# Mutating an antibody Fv against an SGNH hydrolase-type esterase domain-containing protein

Target sequence (residues named without a prefix): MAPYGTNGDVVQNWTNTNSASWKKFDQQVAKYGKPTAVWVQICIFSFNGATFDEVKKLIANAREHAAPGATIYVTGQPLYESGWTCDLAGSGGPELTDRLARQAAADATLNVIYPGSFGRLGRGTTADSCHPNAAGQQLLGNQAVGFFGE

Starting Fv (heavy chain H: and light chain L:, each numbered sequentially): VH: QVQLVQSGAEVRKPGASVTVSCKTSGYTFTSGYIVWVRQAPGQGLEWMGVIVIKYNYTYFAQKFKGRVTLTRDTSTSTVFMELSSLRSDDTAIYYCARSPGHDDPDVPGHIVRFWGQGTLVTVSS VL: DIVMTQSPLSLPVTPGEAASISCRSSQSVLQSEDNTPLDWYLQKPGQSPQLLIYLVSNRLTGVPHRFSGSGSGTEFTLKISRVEAEDVGVYYCMQSFRGFTFGQGTKVEIK

In silico complex, binder last:
Amino acid sequence: MAPYGTNGDVVQNWTNTNSASWKKFDQQVAKYGKPTAVWVQICIFSFNGATFDEVKKLIANAREHAAPGATIYVTGQPLYESGWTCDLAGSGGPELTDRLARQAAADATLNVIYPGSFGRLGRGTTADSCHPNAAGQQLLGNQAVGFFGE
Amino acid sequence: QVQLVQSGAEVRKPGASVTVSCKTSGYTFTSGYIVWVRQAPGQGLEWMGVIVIKYNYTYFAQKFKGRVTLTRDTSTSTVFMELSSLRSDDTAIYYCARSPGHDDPDVPGHIVRFWGQGTLVTVSS
Amino acid sequence: DIVMTQSPLSLPVTPGEAASISCRSSQSVLQSEDNTPLDWYLQKPGQSPQLLIYLVSNRLTGVPHRFSGSGSGTEFTLKISRVEAEDVGVYYCMQSFRGFTFGQGTKVEIK
């Protein structure tokens, strides 16, 4: 898996094909070639909620920049334990992006796979209430192995 | 006791800039976020921007993008709003408002509950 | 930006009468089944706004039970079952799904 995205990117960074995020992606394509499998993680920051139309644009842009016939997986951002919130993602943001990922996979015209949800993160699995610590990274990594398998 | 105390009234000429401060107390400063809202004379409430304090993440209303800067000083528990390139229609009362996030025991999540007293900014030639 | 449209903009009432204020968003503000970030504020004359109702229908502690909120999707309502003199002011709905946008305000006054 080549490093095609950046930490801190949100849905709106990827809906504009002229964005800095896409320019960085194109630099990696020039170096490594177009990917044959793409994992799209739908992310938002607090108060910057995403719409399904934006998710469709995101998926279309990912497909255009991937190899023909590439497999596209779609997930939301990590969910949090009951009673735990991330100020950066917002109290409803993880549930929204997970719902949008499920909705995308249910749309036959998009031809994407929802492998499952990530999380839940909380006190013992976050460094700063939002980002995973070492235990959280292991939790999410184990889920990714389960989702994408051998 | 949560309090948001804003700096005093300001008078500016068109083309200048103004900074309004908002000092908070009562909850951990870095928990949650501060929203900036203005109200022109006889008009409704108009959102300008928000800062998620811990992460210095800012998000602005499209109308003010490029003219508004939000900053924070954790040593003084204070957030600052700077509005540049002032025009006469920027005359308004400017409010800061806060959600302490999950530090607020009376409401869940990220609800804007506490408001400053307002700061009148007058822009006149 | 999401546009919030309130109706009516002016609402003169006789004390003891019911009042109803509608708020429509230009798009859905639903985050999840239990999370619709639509709140109601009252600004009394000469005061800062104060929170009344959060997440569509939840009264802030200390808000009288004559205030109730309802709605879903793009359509929301604040009701005051029996208006009292202390309820005079301007009522605003606000969404925080994308940005923080207010309705135009509904001025409630005693006629």

All structures and binding effects are computed rather than measured, and may be mistaken.

## Round 1: H:H102S

Compared with the starting design, the first incumbent, H:H102S is predicted to bind equivalently. Histidine and serine at this CDR-H3 position both just graze target Thr85, so there seems little to gain or lose. The incumbent stays.

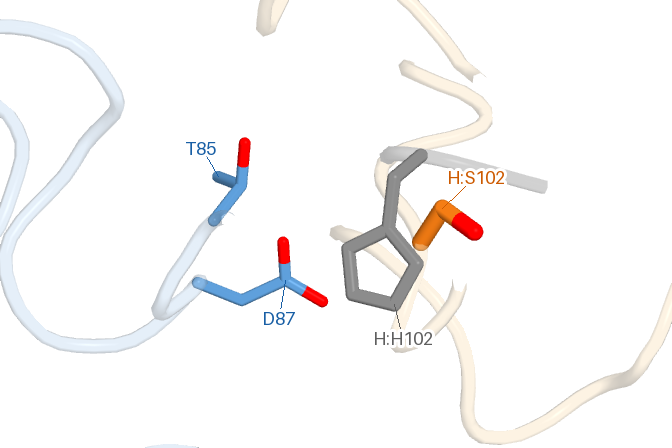
H:H102S beside target Thr85 and Asp87, with the old side chain gray, the new one orange and target residues blue. These views use one predicted model apiece and draw its polar contacts as dashes; the discussion ignores those that don't recur across predictions.

## Round 2: L:L30P/L:Q31Y

Against the incumbent, L:L30P/L:Q31Y is predicted to leave binding about unchanged. In CDR-L1, the backbone hydrogen bond to target Arg99 passes from L:Leu30 to L:Tyr31, which keeps glutamine's contact with Gly92 and adds Leu96. Elsewhere, H:His110 loses its bond to Asp87. Gains and losses may cancel, and neither mutation is kept.

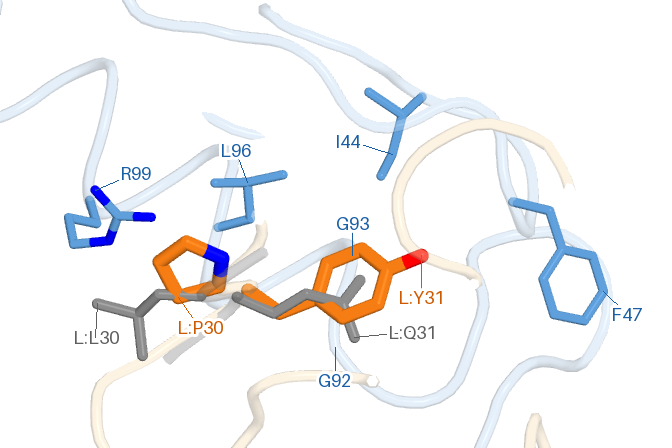
L:L30P/L:Q31Y with target Gly92, Leu96 and Arg99.

## Round 3: H:G101N/L:F97I

For H:G101N/L:F97I, the modelled interface binds about as well as the incumbent's. In CDR-L3, L:Ile97 retains the backbone bond with target Gly49 but gives up phenylalanine's packing against Gly49 and Leu96. In CDR-H3, H:Asn101 hardly reaches Asp87, like the glycine before it. The pose shifts, obscuring each mutation's part, and both are dropped.

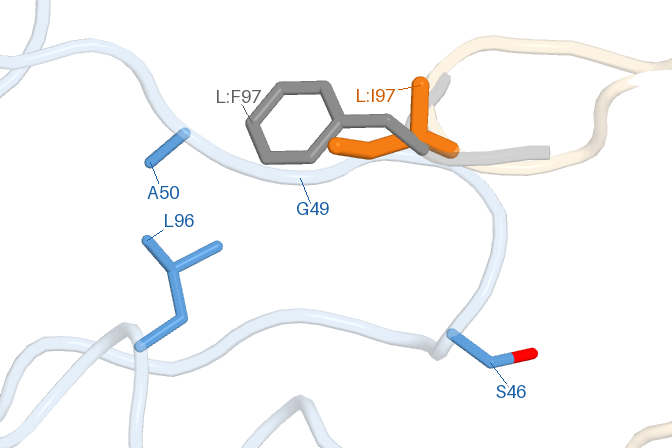
L:F97I with target Ser46, Gly49, Ala50 and Leu96.

## Round 4: H:G109I/L:Q31L

Carrying H:G109I/L:Q31L, the binder has a stronger predicted interaction than the incumbent, and replaces it. Where L:Gln31 rested only on target Gly92, leucine also meets Leu96 and bonds to Arg99 through its backbone. H:Ile109 in CDR-H3 has no stable contact, where glycine brushed Ser91. Hydrophobic packing against the helix bearing Leu96 is a plausible cause, but neither mutation is tested alone.

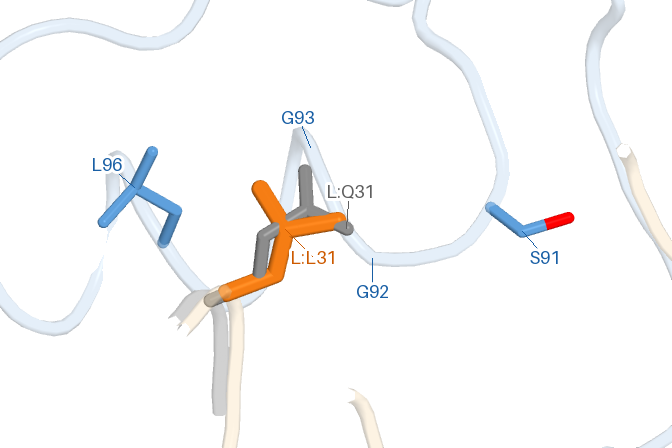
L:Q31L with target Ser91, Gly92, Gly93 and Leu96.

## Round 5: H:K54I

Set against the new incumbent, H:K54I is predicted to bind worse. H:Lys54 in CDR-H2 donates a hydrogen bond to the backbone of target Asp128. Isoleucine cannot, and merely skims Leu88. Neighbouring H:Tyr55 also loses its Asp128 bond and Cys130 contact, suggesting a looser hold on this target loop. Lysine stays.

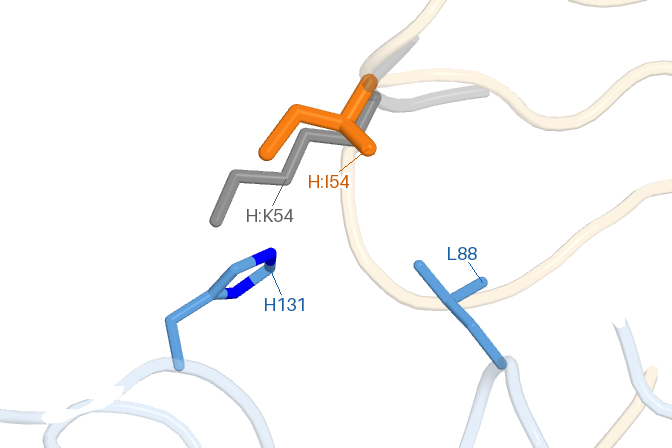
H:K54I near target Leu88 and His131, with the old binder overlaid on the new pose.

## Round 6: L:L30P/L:L31Y

Relative to the incumbent, L:L30P/L:L31Y is predicted to give a poorer binder. Tyrosine keeps leucine's contacts and reaches further, to target Ile44, Ser46 and Gly93. Proline, however, loses the backbone bond from L:Leu30 to Arg99, and heavy-chain bonds to Asp87 and Asp128 disappear. Its rigid ring may change how CDR-L1 seats the Fv. The pair is discarded.

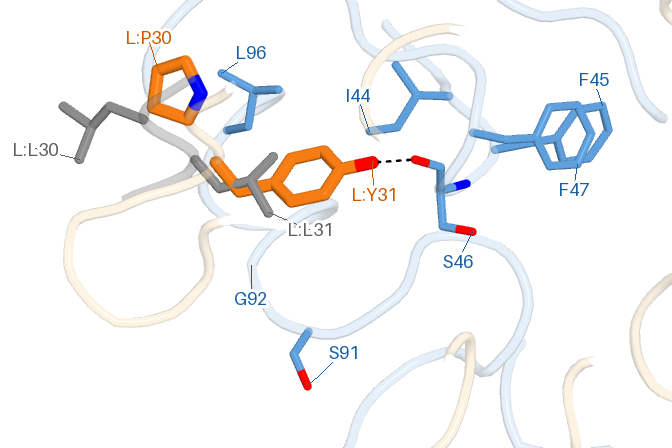
L:L30P/L:L31Y with target Ile44, Ser46, Gly92 and Leu96.

## Round 7: L:L30I/L:F97L

For L:L30I/L:F97L, the computed interface binds worse. L:Ile30 loses the backbone bond to target Arg99. L:Leu97 keeps its backbone bond with Gly49 and adds one with Asn48, but lacks the aromatic ring's packing against Gly49 and Leu96. Either loss could matter, and the incumbent stands.

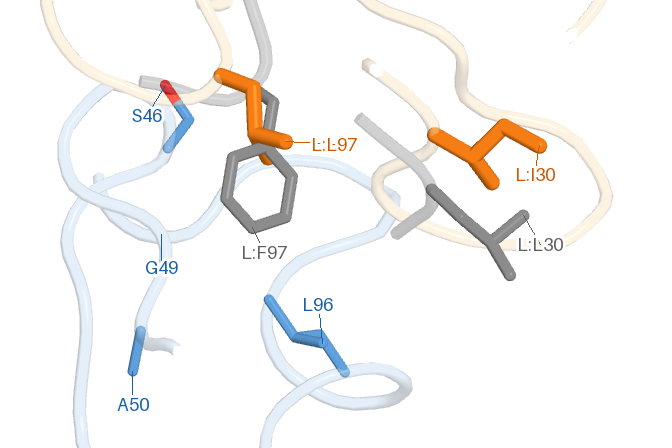
L:L30I/L:F97L with target Ser46, Gly49, Ala50 and Leu96.

## Round 8: H:Y55L

With H:Y55L, the predicted interaction is far weaker than the incumbent's. This CDR-H2 tyrosine lies against target Leu88, Asp128, Cys130 and His131, and hydrogen-bonds to the Asp128 backbone. Leucine trades all of that for contact with Phe45. The site appears to need a broad ring with a polar tip, so tyrosine stays.

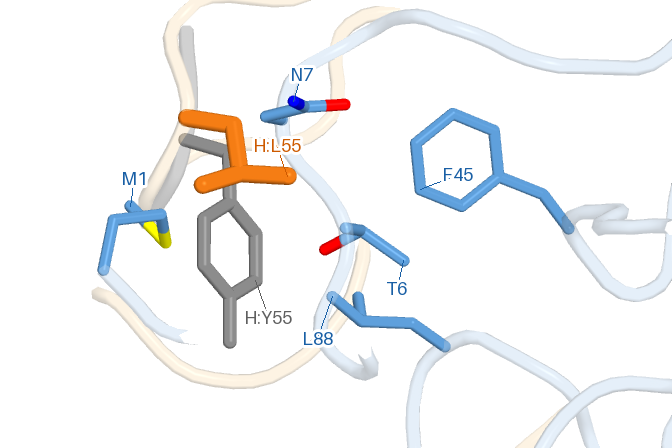
H:Y55L near target Asn7, Phe45 and Leu88, with the old binder overlaid on the new pose.

## Round 9: H:K54S/H:Y57F

Assessed against the incumbent, H:K54S/H:Y57F has worse predicted binding. The short serine loses lysine's bond to target Asp128, and H:Tyr55 again loses its own. Also in CDR-H2, H:Phe57 keeps Phe45 and Phe47 but exchanges Leu88 for Val10. The pattern resembles round 5, although the two effects cannot be separated. Neither mutation is retained.

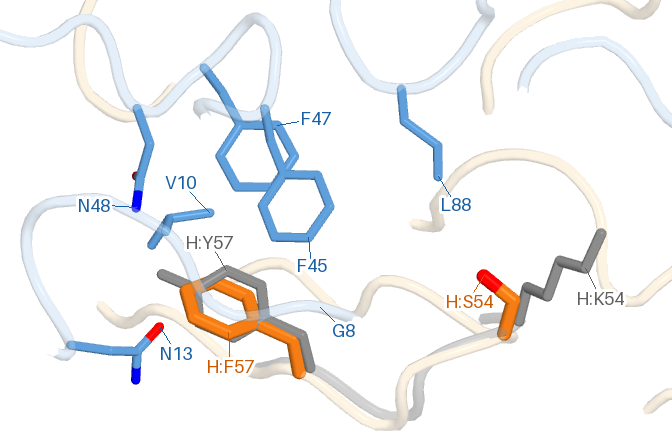
H:K54S/H:Y57F near target Val10, Phe45, Phe47 and Leu88, with the old binder overlaid on the new pose.

## Round 10: H:K54R

Against the incumbent, H:K54R is expected to leave binding essentially unchanged. Arginine loses the hydrogen bond and only grazes target Asp128, while H:His102 gains a bond to the Thr85 backbone. Unlike isoleucine and serine, it leaves the H:Tyr55 contacts intact, so a long, positive side chain may matter more than lysine's particular bond. The incumbent stays.

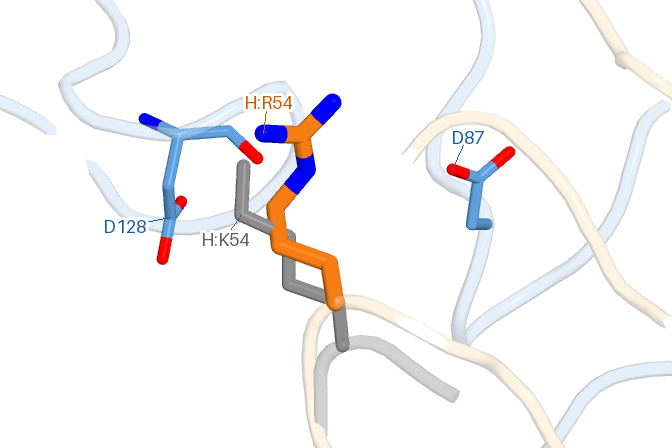
H:K54R with target Asp87 and Asp128.

## Round 11: H:S31R/H:Y55T

For H:S31R/H:Y55T, the interface is predicted to bind worse. In CDR-H1, H:Arg31 turns serine's marginal contact with target Asp87 into a salt bridge. H:Thr55, though, loses all of tyrosine's contacts and scarcely reaches Phe45. Given round 8, the missing ring probably outweighs the new charge pair. Both mutations are dropped.

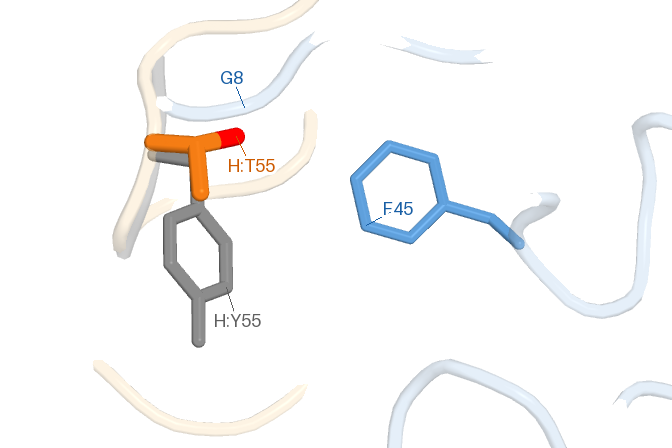
H:Y55T near target Gly8 and Phe45, with the old binder overlaid on the new pose.

## Round 12: H:G32Q/H:H102L

Carrying H:G32Q/H:H102L, the binder forms a far weaker modelled interaction than the incumbent. H:Gly32 in CDR-H1 bonded to target Asp87 through its backbone, and H:His102 lightly touched Thr85 and Asp87. Neither replacement holds a contact, the pose shifts, and the CDR-H2 bonds to the Asp128 backbone break. Glutamine may not fit where glycine sat, but its effect is not isolated. The pair is rejected.

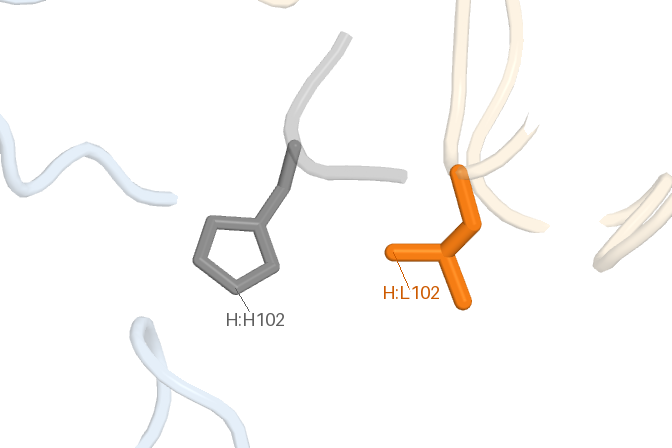
H:H102L with the old binder overlaid on the new pose and no target residue near enough to draw.

## Round 13: H:G101N

Compared with the incumbent, H:G101N alone is predicted to bind worse. Neither residue contacts the target consistently, so local contacts do not explain the result. H:Lys54 and H:Tyr55 lose their Asp128 bonds, hinting at an indirect effect. It may depend on context, since round 3 tolerated this mutation alongside L:F97I. Glycine stays.

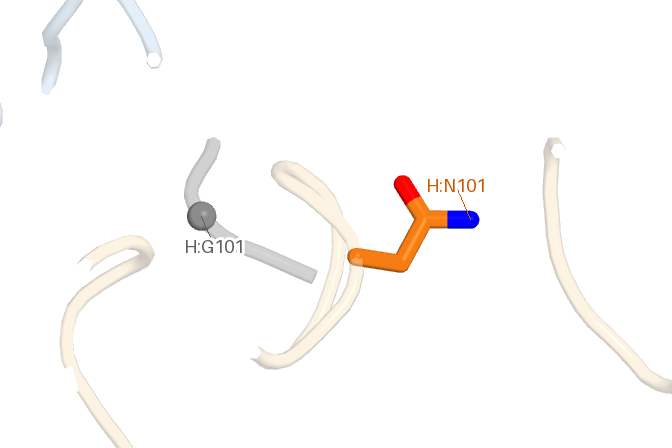
H:G101N with the old binder overlaid on the new pose and no target residue within drawing range.

## Round 14: L:L31Y

Against the incumbent, L:L31Y is predicted to give a comparable binder. Tyrosine preserves the packing against target Gly92 and Leu96 and the backbone bond to Arg99, adding only Gly93. Either side chain apparently serves, which points to proline, alone or combined with tyrosine, as the liability in round 6. Leucine stays.

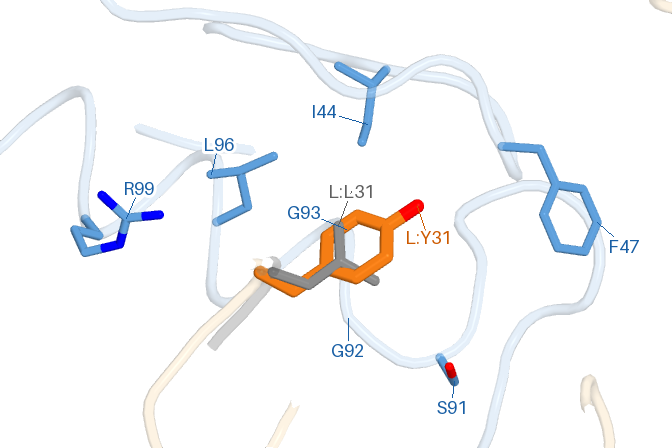
L:L31Y with target Gly92, Gly93, Leu96 and Arg99.

## Round 15: L:S32K

For L:S32K, the modelled interface binds better, and the variant becomes the incumbent. Serine in CDR-L1 simply rested against target Glu95. Lysine forms a salt bridge with that helix residue and also touches Gly92, so charge pairing is the likely benefit. Elsewhere, H:Tyr33 gains a bond to the Asp87 backbone as H:Gly32 loses its bond to that residue.

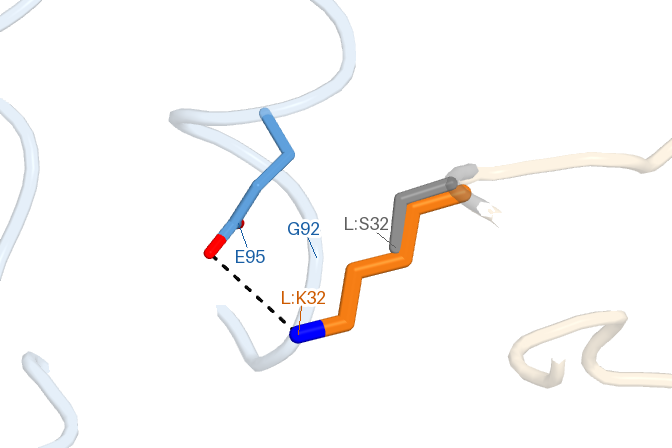
L:S32K with target Gly92 and Glu95.

## Round 16: L:F100Q

With L:F100Q, the predicted interaction is far weaker than the new incumbent's. Both side chains at this CDR-L3 position contact target Phe47, but a polar amide is probably a poor substitute for ring-against-ring packing. H:Tyr33 also loses its hold on Ser46 and Asp87. Phenylalanine stays.

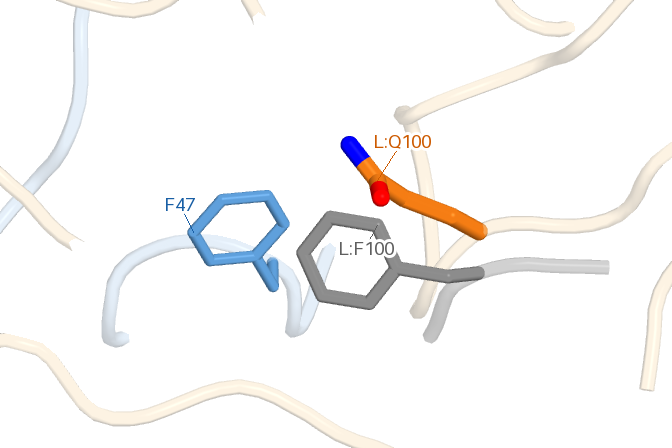
L:F100Q with target Phe47.

## Final design

The best design carries H:G109I/L:Q31L/L:S32K and is predicted to bind far better than the start, with a confidently modelled interface.

Final sequence: VH: QVQLVQSGAEVRKPGASVTVSCKTSGYTFTSGYIVWVRQAPGQGLEWMGVIVIKYNYTYFAQKFKGRVTLTRDTSTSTVFMELSSLRSDDTAIYYCARSPGHDDPDVPIHIVRFWGQGTLVTVSS VL: DIVMTQSPLSLPVTPGEAASISCRSSQSVLLKEDNTPLDWYLQKPGQSPQLLIYLVSNRLTGVPHRFSGSGSGTEFTLKISRVEAEDVGVYYCMQSFRGFTFGQGTKVEIK

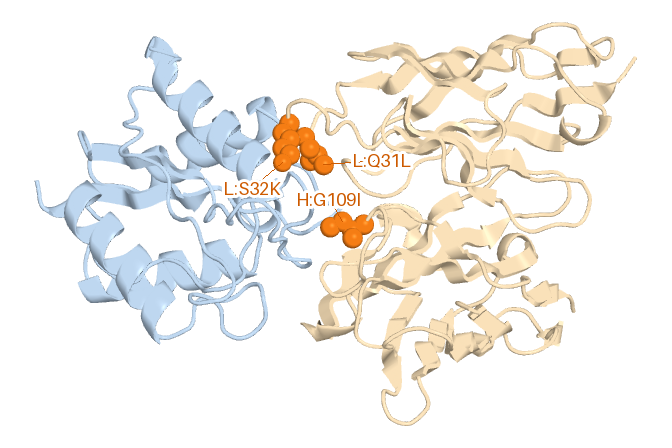
The final complex, with the target pale blue, the binder pale orange and the side chains of H:G109I/L:Q31L/L:S32K as orange spheres.

## What this target wants

Along the target helix, the predictions favor a positive L:Lys32 opposite Glu95 and leucine or tyrosine at L:31 against Leu96. H:Ile109 touches Thr85 in the final model, but its own contribution is unknown.

At the target's Asp128 loop, they favor H:Tyr55, with its ring and hydroxyl, beside lysine or arginine at H:54. Against target Phe47, they favor the aromatic L:Phe100. The salt bridge from L:Arg98 to Glu54 and the bonds from H:Tyr33 and H:His110 to Asp87 also support the modelled interface, though these positions are untested.

The predictions argue most strongly against removing the ring at H:55 or L:100, and against H:G32Q/H:H102L. They also disfavor uncharged replacements at H:54 and, in the improved background, asparagine at H:101 and the pairs that replace L:Leu30.